The target is TMV resistance protein N-like: MGTHDSDWRYDVFLSFCGEDTRHTFTGHLYNALQLKGINTFMDDDGLKGGFQISLSLVKAIEESRISLVVFSENYASSSWCLDELVKIIECMKMKNQLVWPIFYKVEPSDIRHQRNRYGEAMAEHQKRLRNESEKVQKWRSALSEAANLKGWHFQTG

The starting minibinder is: MDEDEQIEYIVRWLEAYRDSEQLTEEEIERQFEQVLASLPPELRPAFRAYFRQPIEAIRRRRARQ

The predicted pose of the binder on its target:
Amino acid sequence: MGTHDSDWRYDVFLSFCGEDTRHTFTGHLYNALQLKGINTFMDDDGLKGGFQISLSLVKAIEESRISLVVFSENYASSSWCLDELVKIIECMKMKNQLVWPIFYKVEPSDIRHQRNRYGEAMAEHQKRLRNESEKVQKWRSALSEAANLKGWHFQTG
Amino acid sequence: MDEDEQIEYIVRWLEAYRDSEQLTEEEIERQFEQVLASLPPELRPAFRAYFRQPIEAIRRRRARQ
């Protein structure tokens, strides 16, 4: 009887670096999505340093029609964002969920090859997590795979 | 094209994807062609490349039911 599909908790799962875009691009995108009645999970990473990704977050990713990943200047500096990205890519591969990267004033090639700010962030993580190189490698792989997806590129000017 | 316009096009695409779950494949193609026609010409190739992923995802979900 014309009801919404109850298998989807969210229309959009929104992964982003709050420091970079919470009050600018991502906030504006979220507001525009909400105005259209597009049910959006907005995972703000700014307050979650040091915590593991919860089962409820994994469920939110799995129960979203699409994951939007807003790559910005400091996205890879956030271990929360990187952990979340690994799960998003896993859901894409294992459950065929759609992932749409948004390259917000960052070059996809810098993400793919971990150059410039992305290279600096990954070098810092590698140094900090010296005895967890497998974890850092999962982050590198997730970044490269996400950057190889077709996405929307917001270039400067 | 400014950022607000680009956000509007992204939102329009997502709205169409969400609404497509209730449509036949023929209706989905018509809907996405209408979305494409509403975009500046320079953006159309990129969005056309995305048509197959949403349509295929919907087909897979329907086949599971």
């Amino acid at each position: 009887m014309g009801t919404h599909d109850s298998d989807w908790r969210y229309d959009v799962f929104l992964s982003f670096c709050g420091e970079d875009t919470r009050h600018t691009f991502t906030g504006h995108l979220y507001n525009a999505l909400q105005l259209k009645g597009i049910n959006t999970f907005m995972d703000d990473d700014g307050l979650k340093g040091g915590f593991q990704i919860s089962l409820s977050l994994v469920k939110a990713i799995e129960e979203s029609r699409i994951s939007l990943v807003v790559f910005s200047e400091n996205y890879a500096s956030s271990s929360w964002c990187l952990d979340e990205l690994v799960k998003i890519i896993e859901c894409m591969k294992m459950k065929n969920q759609l992932v749409w990267p948004i390259f917000y004033k960052v070059e996809p090639s810098d993400i793919r090859h971990q150059r410039n700010r992305y290279g600096e962030a990954m070098a810092e993580h590698q140094k900090r997590l010296r005895n967890e190189s497998e974890k850092v490698q999962k982050w590198r792989s997730a970044l490269s795979e996400a950057a190889n997806l077709k996405g929307w590129h917001f270039q400067t000017g | 094209m400014d950022e607000d316009e680009q956000i509007e096009y992204i939102v329009r695409w997502l709205e169409a994807y969400r609404d497509s779950e209730q449509l036949t494949e023929e209706e989905i193609e018509r809907q996405f062609e209408q979305v494409l026609a509403s975009l500046p010409p320079e953006l159309r190739p990129a969005f056309r490349a995305y048509f197959r992923q949403p349509i295929e995802a919907i087909r897979r979900r329907r086949a599971r039911q």

None of these binders has been made or tested, so every structure and binding effect is a prediction.

W13F+Y50L: probably a neutral change in predicted binding. Binder Phe13 rests against target Trp100, as the tryptophan does. Binder Leu50 gives up the tyrosine's hydrogen bonds to the backbone of target Lys150 and Gly151 but reaches Trp100, perhaps an even trade. The starting design remains the current lead.

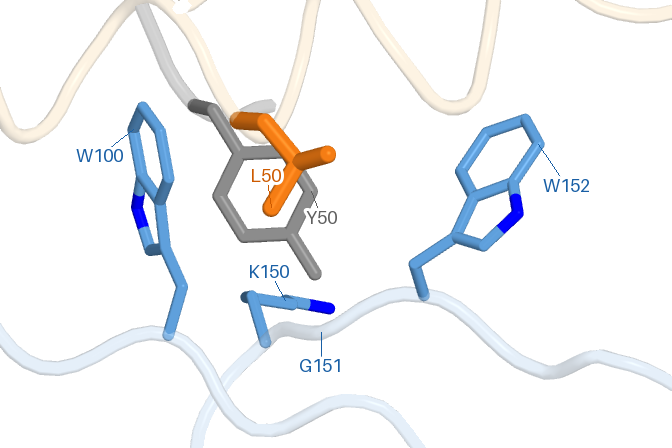
Y50L beside target Trp100, Lys150, Gly151 and Trp152, with the old side chain gray, the new one orange and target residues blue. Here and below, any dashes link polar atoms that lie close in one sampled model; the text goes by what most predictions agree on, which may be fewer bonds.

Here E3P+Q6M+R18E+E21D sharply lowers predicted binding. The binder cannot be placed reliably, so any explanation is inference. The swaps endanger hydrogen bonds to target Tyr104 and Trp152 and a salt bridge to target Arg65, and binder Glu18 would face the like-charged target Asp11.

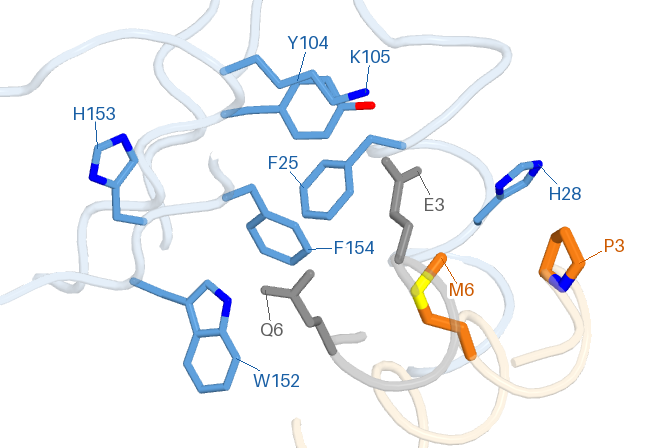
Q6M and E3P laid onto the earlier pose, near target Phe25, Tyr104, Trp152 and Phe154.

By the model's reckoning, the L14K+L43I+Y50Q+R60H variant is a weaker binder than the current lead. Binder Lys14 brings a charge among target Leu33, Leu68 and Trp100, where shedding water is probably costly. Binder His60 also loses the arginine's contact with target Asn96, so the blame may be shared.

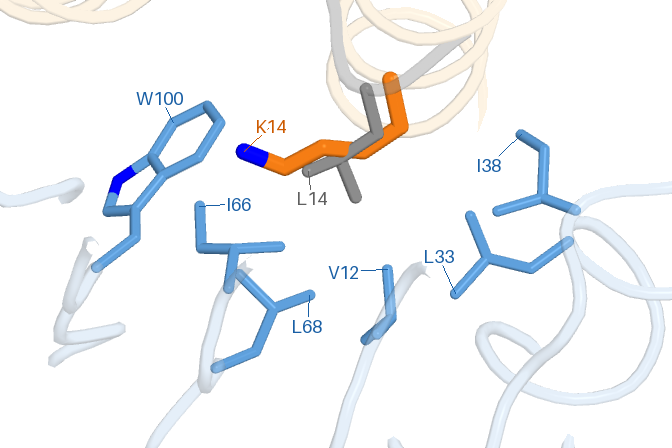
L14K among target Leu33, Ile66, Leu68 and Trp100.

Binding-wise, the E3Y+L14W+Y50P+P54S variant is predicted to be severely impaired. No dependable arrangement of the complex emerges. Binder Pro50 may disrupt the third helix, and binder Trp14 may be too bulky for the leucine's place beside target Leu33 and Ile66.

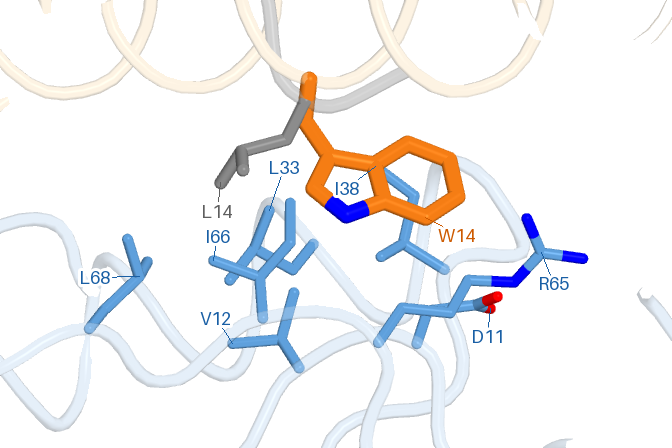
L14W with target Val12, Leu33, Ile38, Ile66 and Leu68.

I7M+E15R+F47L+R64Y: probably neutral, according to the model. Binder Met7 keeps the isoleucine's contacts with target Phe25, His28 and Leu29, while binder Leu47 holds target Trp152 but lets go of Trp100. Binder Arg15 sits near the like-charged target Lys36 without an evident net cost. None of these swaps is kept.

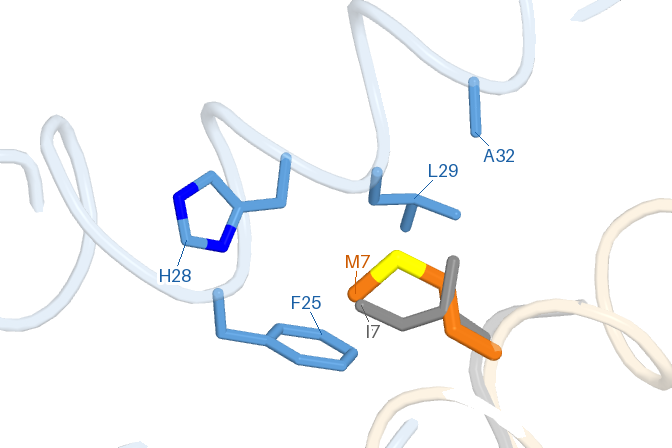
I7M against target Phe25, His28, Leu29 and Ala32.

Here Y17F+Q53M keeps predicted binding steady, and the lead stands. Binder Phe17 lies against target Arg65, Ile66 and Leu98 just as the tyrosine does, suggesting that the hydroxyl is dispensable. Binder Met53 only grazes target Leu98, which the glutamine meets more fully.

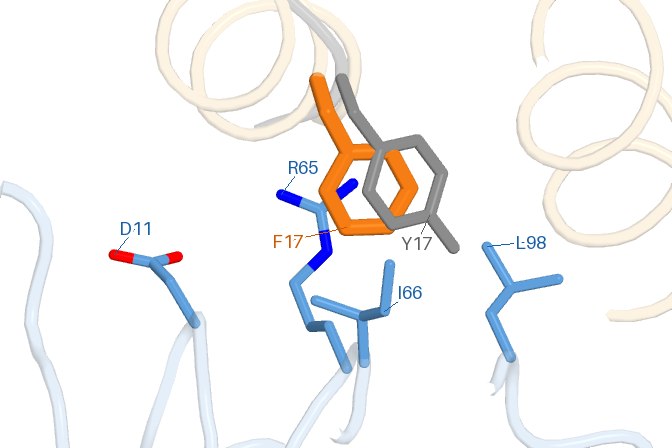
Y17F beside target Asp11, Arg65, Ile66 and Leu98.

By the model's reckoning, the E15K+Y50L variant is a stronger binder, and it becomes the current lead. Binder Leu50 again trades hydrogen bonds for nonpolar contact with target Trp100. Binder Lys15, like the glutamate, only brushes target Lys36 and Ile38, but nearby binder Arg18 gains a salt bridge to target Asp11. Since Y50L is neutral alongside W13F, neither swap can be credited alone.

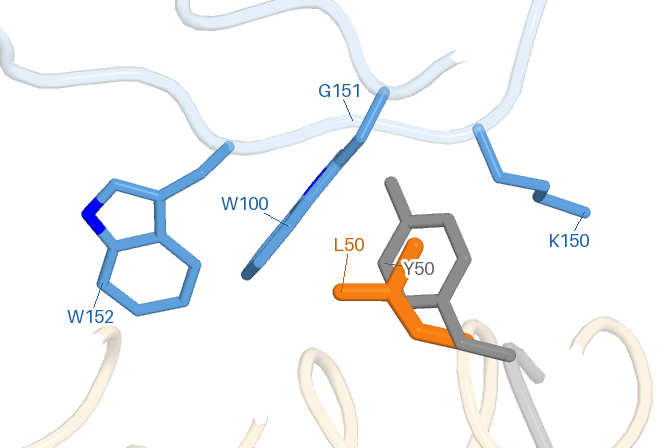
Y50L with target Trp100, Lys150, Gly151 and Trp152.

In predicted binding, the I10V+L14V+E21A+A49V variant is impaired. The binder's shorter Val10 and Val14 lose target Trp100 and Ile66 respectively, and its Ala21 cannot form the glutamate's salt bridge with target Arg65. Closer contact between binder Val49 and target Lys150 apparently does not make up for thinning the first helix's binding face.

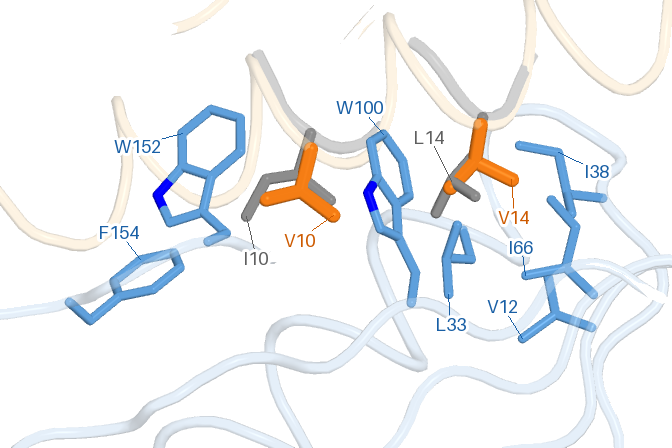
L14V and I10V among target Leu33, Ile66, Trp100, Trp152 and Phe154.

A46V+A49I: probably no change in computed binding. Binder Val46 meets target Trp152 as the alanine does, and binder Ile49 leans more fully on target Lys150. Extra bulk along this stretch of the third helix seems tolerated but unrewarded, and is not carried forward.

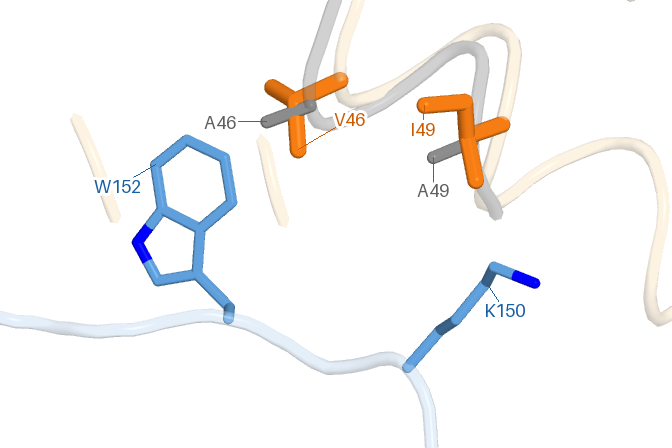
A46V and A49I beside target Lys150 and Trp152.

Here F47L+R61E lowers predicted binding. Binder Glu61 loses the arginine's contact with target Trp8. Binder Leu47 still meets target Trp152, but binder Leu43 and Ala46 no longer do. F47L also appears in an earlier neutral variant, which casts suspicion on R61E, although the backgrounds differ.

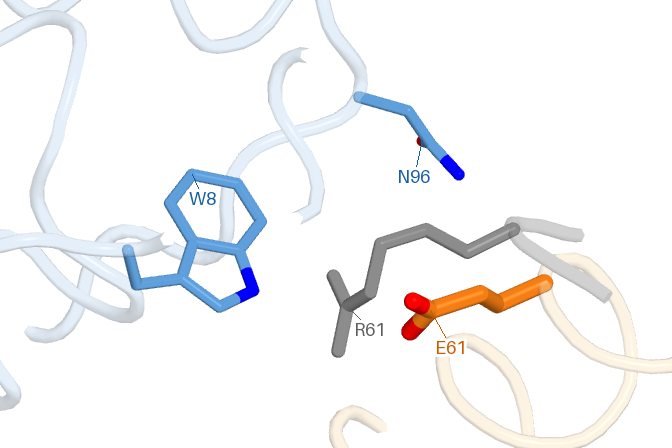
R61E near target Trp8 and Asn96.

By the model's reckoning, the L14N+P54D variant is a far weaker binder than the current lead, and it docks differently. Binder Asn14 leaves target Leu33, Ile66 and Trp100 for Asp11 and Ile38, while binder Asp54 forms a salt bridge with target Arg65. As with lysine, a polar side chain seems ill suited to the leucine's hydrophobic site.

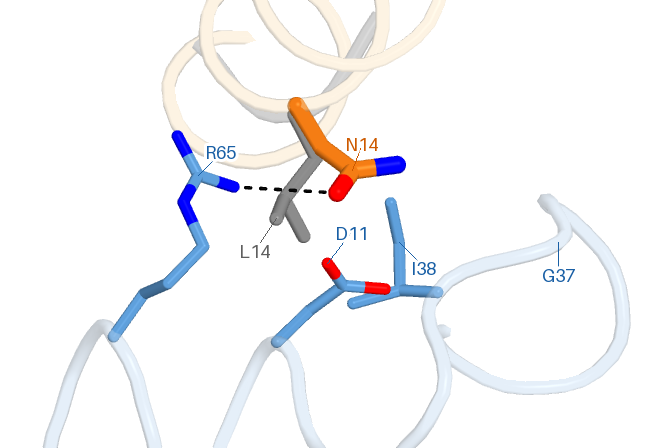
L14N near target Asp11, Gly37, Ile38 and Arg65, with the old binder laid onto the new pose.

Binding-wise, the W13F+R18L+Q53R+P54A variant is predicted to be improved, and all four swaps enter the current lead. Binder Leu18 surrenders the arginine's salt bridge to target Asp11 but adds contact with Ile38 and Ile66, and its backbone hydrogen-bonds to target Arg65. Binder Arg53 turns from target Leu98 to donate hydrogen bonds to the backbone of Val99 and Lys150. Binder Phe13 spans target Trp100 and Trp152, and binder Ala54 also reaches Trp100. Broader nonpolar contact and the new hydrogen bonds plausibly both help, though no swap is isolated.

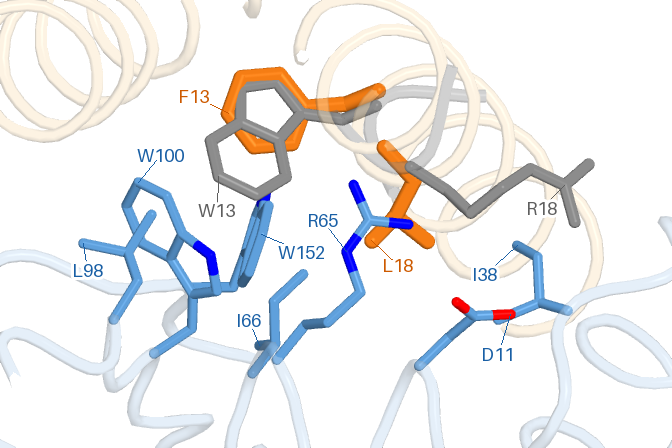
R18L and W13F with target Asp11, Ile38, Arg65, Ile66, Trp100 and Trp152.

L14A+A57V: probably neutral in the model, and not kept. Binder Ala14 loses the leucine's close fit against target Leu68 and Trp100. However, binder Ile10 now reaches target Trp100 and Ile102, and binder Val57 adds target Gln97, which may compensate. In this background, binder position 14 can evidently be small and nonpolar.

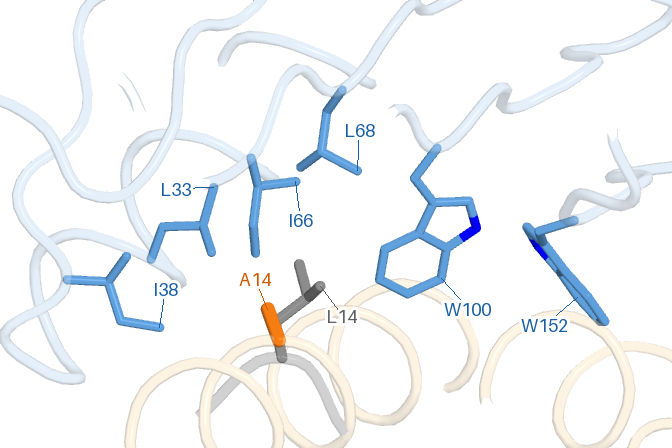
L14A among target Leu33, Ile38, Ile66, Leu68 and Trp100.

Here F13R+K15E+L18R+S20A greatly lowers predicted binding, and the binder shifts. Its Arg13 loses target Trp152 and sets a charge against Trp100. Its Arg18 gives up target Ile38 and Ile66, and its Glu15 loosens from Ile38. Those two swaps merely restore starting residues and binder position 20 makes no lasting contact, so F13R is a reasonable suspect, though undoing earlier swaps may also matter.

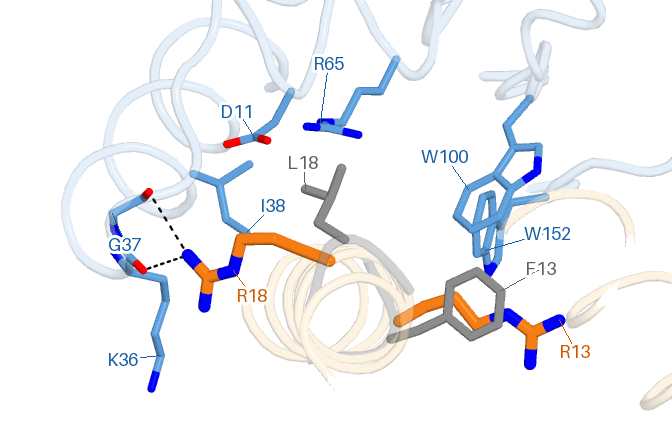
L18R and F13R near target Asp11, Gly37, Ile38, Trp100 and Trp152.

By the model's reckoning, the Q6H+Y17K+L18M+F47P variant binds much more weakly than the current lead. Its placement is too uncertain for contacts to be read. Y17K removes the ring that covers target Ile66 and Leu98, and binder Pro47 may distort the third helix beside target Trp152.

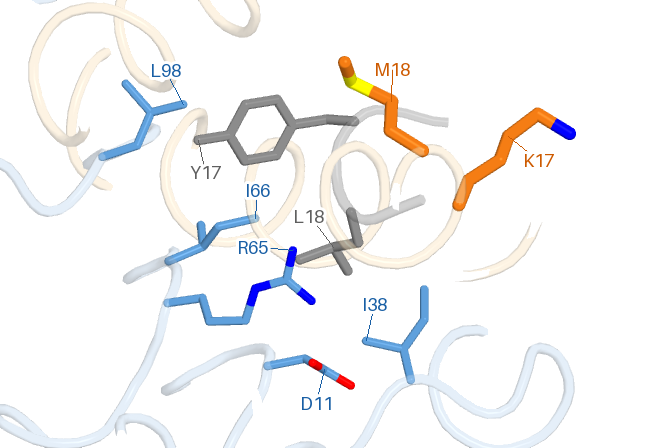
Y17K and L18M laid onto the earlier pose, near target Ile38, Arg65, Ile66 and Leu98.

In computed binding, the E3K+L18F+L50R+R53M variant is heavily impaired. Binder Lys3 replaces a salt bridge to target Lys105 with likely repulsion. Binder Arg50 puts a charge beside target Trp100 and Trp152, and binder Met53 forfeits the hydrogen bonds to the target backbone. Binder Phe18 keeps the leucine's neighbors and adds target Val12, making it a less obvious culprit, though its backbone bond to target Arg65 is gone.

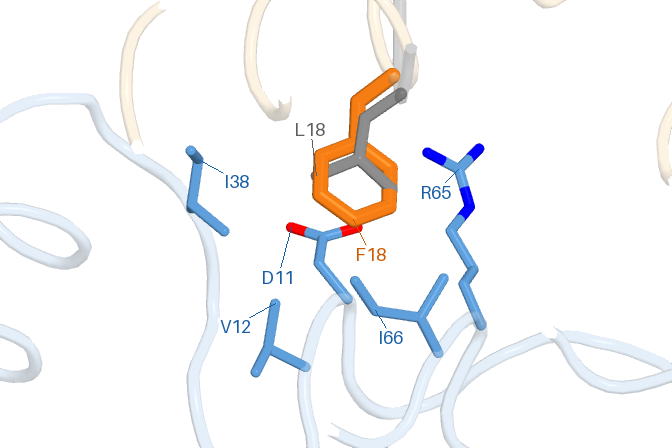
L18F with target Asp11, Val12, Ile38, Arg65 and Ile66.

E3V+R53L: probably a worse binder, the model predicts. Binder Val3 touches target Phe25 but loses the hydrogen bond to Tyr104 and the salt bridge to Lys105. Binder Leu53 stays against target Lys150 without the arginine's hydrogen bonds. At one or both positions, nonpolar contact seems a poor substitute for polar pairing.

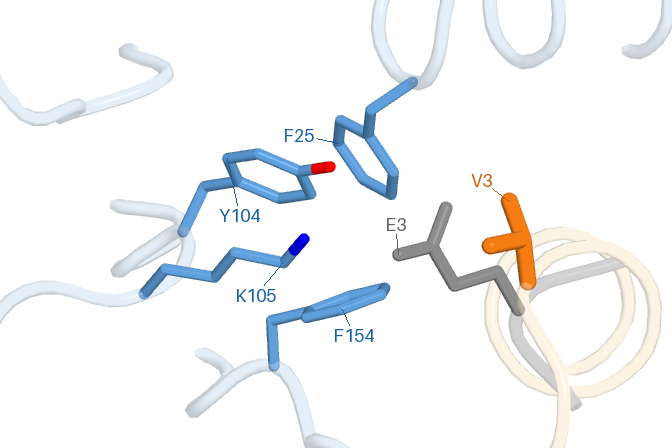
E3V beside target Phe25, Tyr104, Lys105 and Phe154.

Here Q6N+R64A leaves predicted binding steady, and the lead is unchanged. Binder Asn6 preserves the glutamine's contact with target Phe154. Binder Arg64 only skims target Asn96, so trimming it presumably sacrifices little.

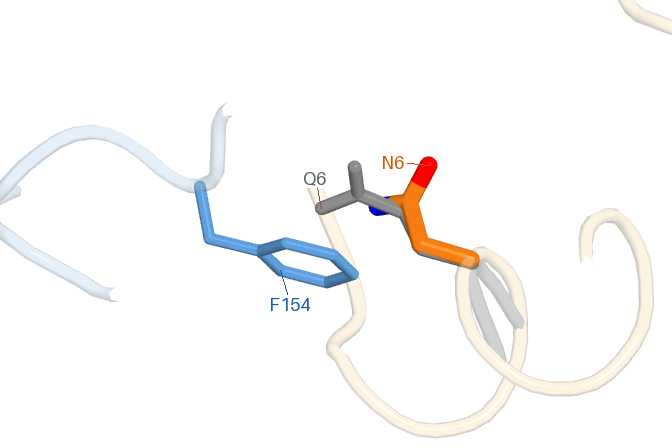
Q6N against target Phe154.

The best design overall carries W13F+E15K+R18L+Y50L+Q53R+P54A and is predicted to bind far better than the start, with a confidently modelled interface: MDEDEQIEYIVRFLKAYLDSEQLTEEEIERQFEQVLASLPPELRPAFRALFRRAIEAIRRRRARQ

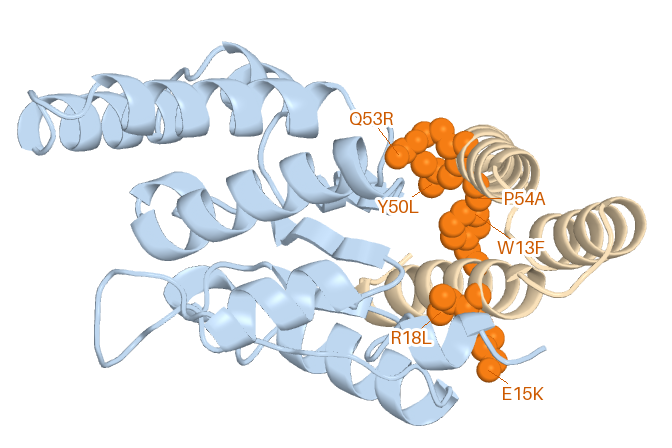
The final complex, with the target pale blue, the binder pale orange and side chains that differ from the start as orange spheres.

The predictions favor a broad nonpolar face, built from the binder's first and third helices, over target Trp100 and Trp152. Binder Ile10, Phe13, Leu14, Phe47, Leu50 and Ala54 supply it. Position 14 can shrink to alanine in one setting, but every variant with lysine, asparagine or tryptophan there fares worse, as does the one with valine among other trimmed side chains. Hydrophobic binder residues 7 and 11 extend the face along the target helix from Phe25 to Lys36. An aromatic ring at binder position 17 and leucine at 18 cover target Ile38, Ile66 and Leu98.

Around that face, the predictions favor specific polar partners: binder Glu3 for target Tyr104 and Lys105, binder Glu21 for target Arg65, and binder Arg53 for the backbone of target Val99 and Lys150. They disfavor losing those pairings, placing charges at binder positions 13, 14 or 50, and introducing proline into the contacting helices. Added bulk at binder positions 46 and 49 brings no predicted gain. Because every variant combines swaps, each preference for a single position remains an inference.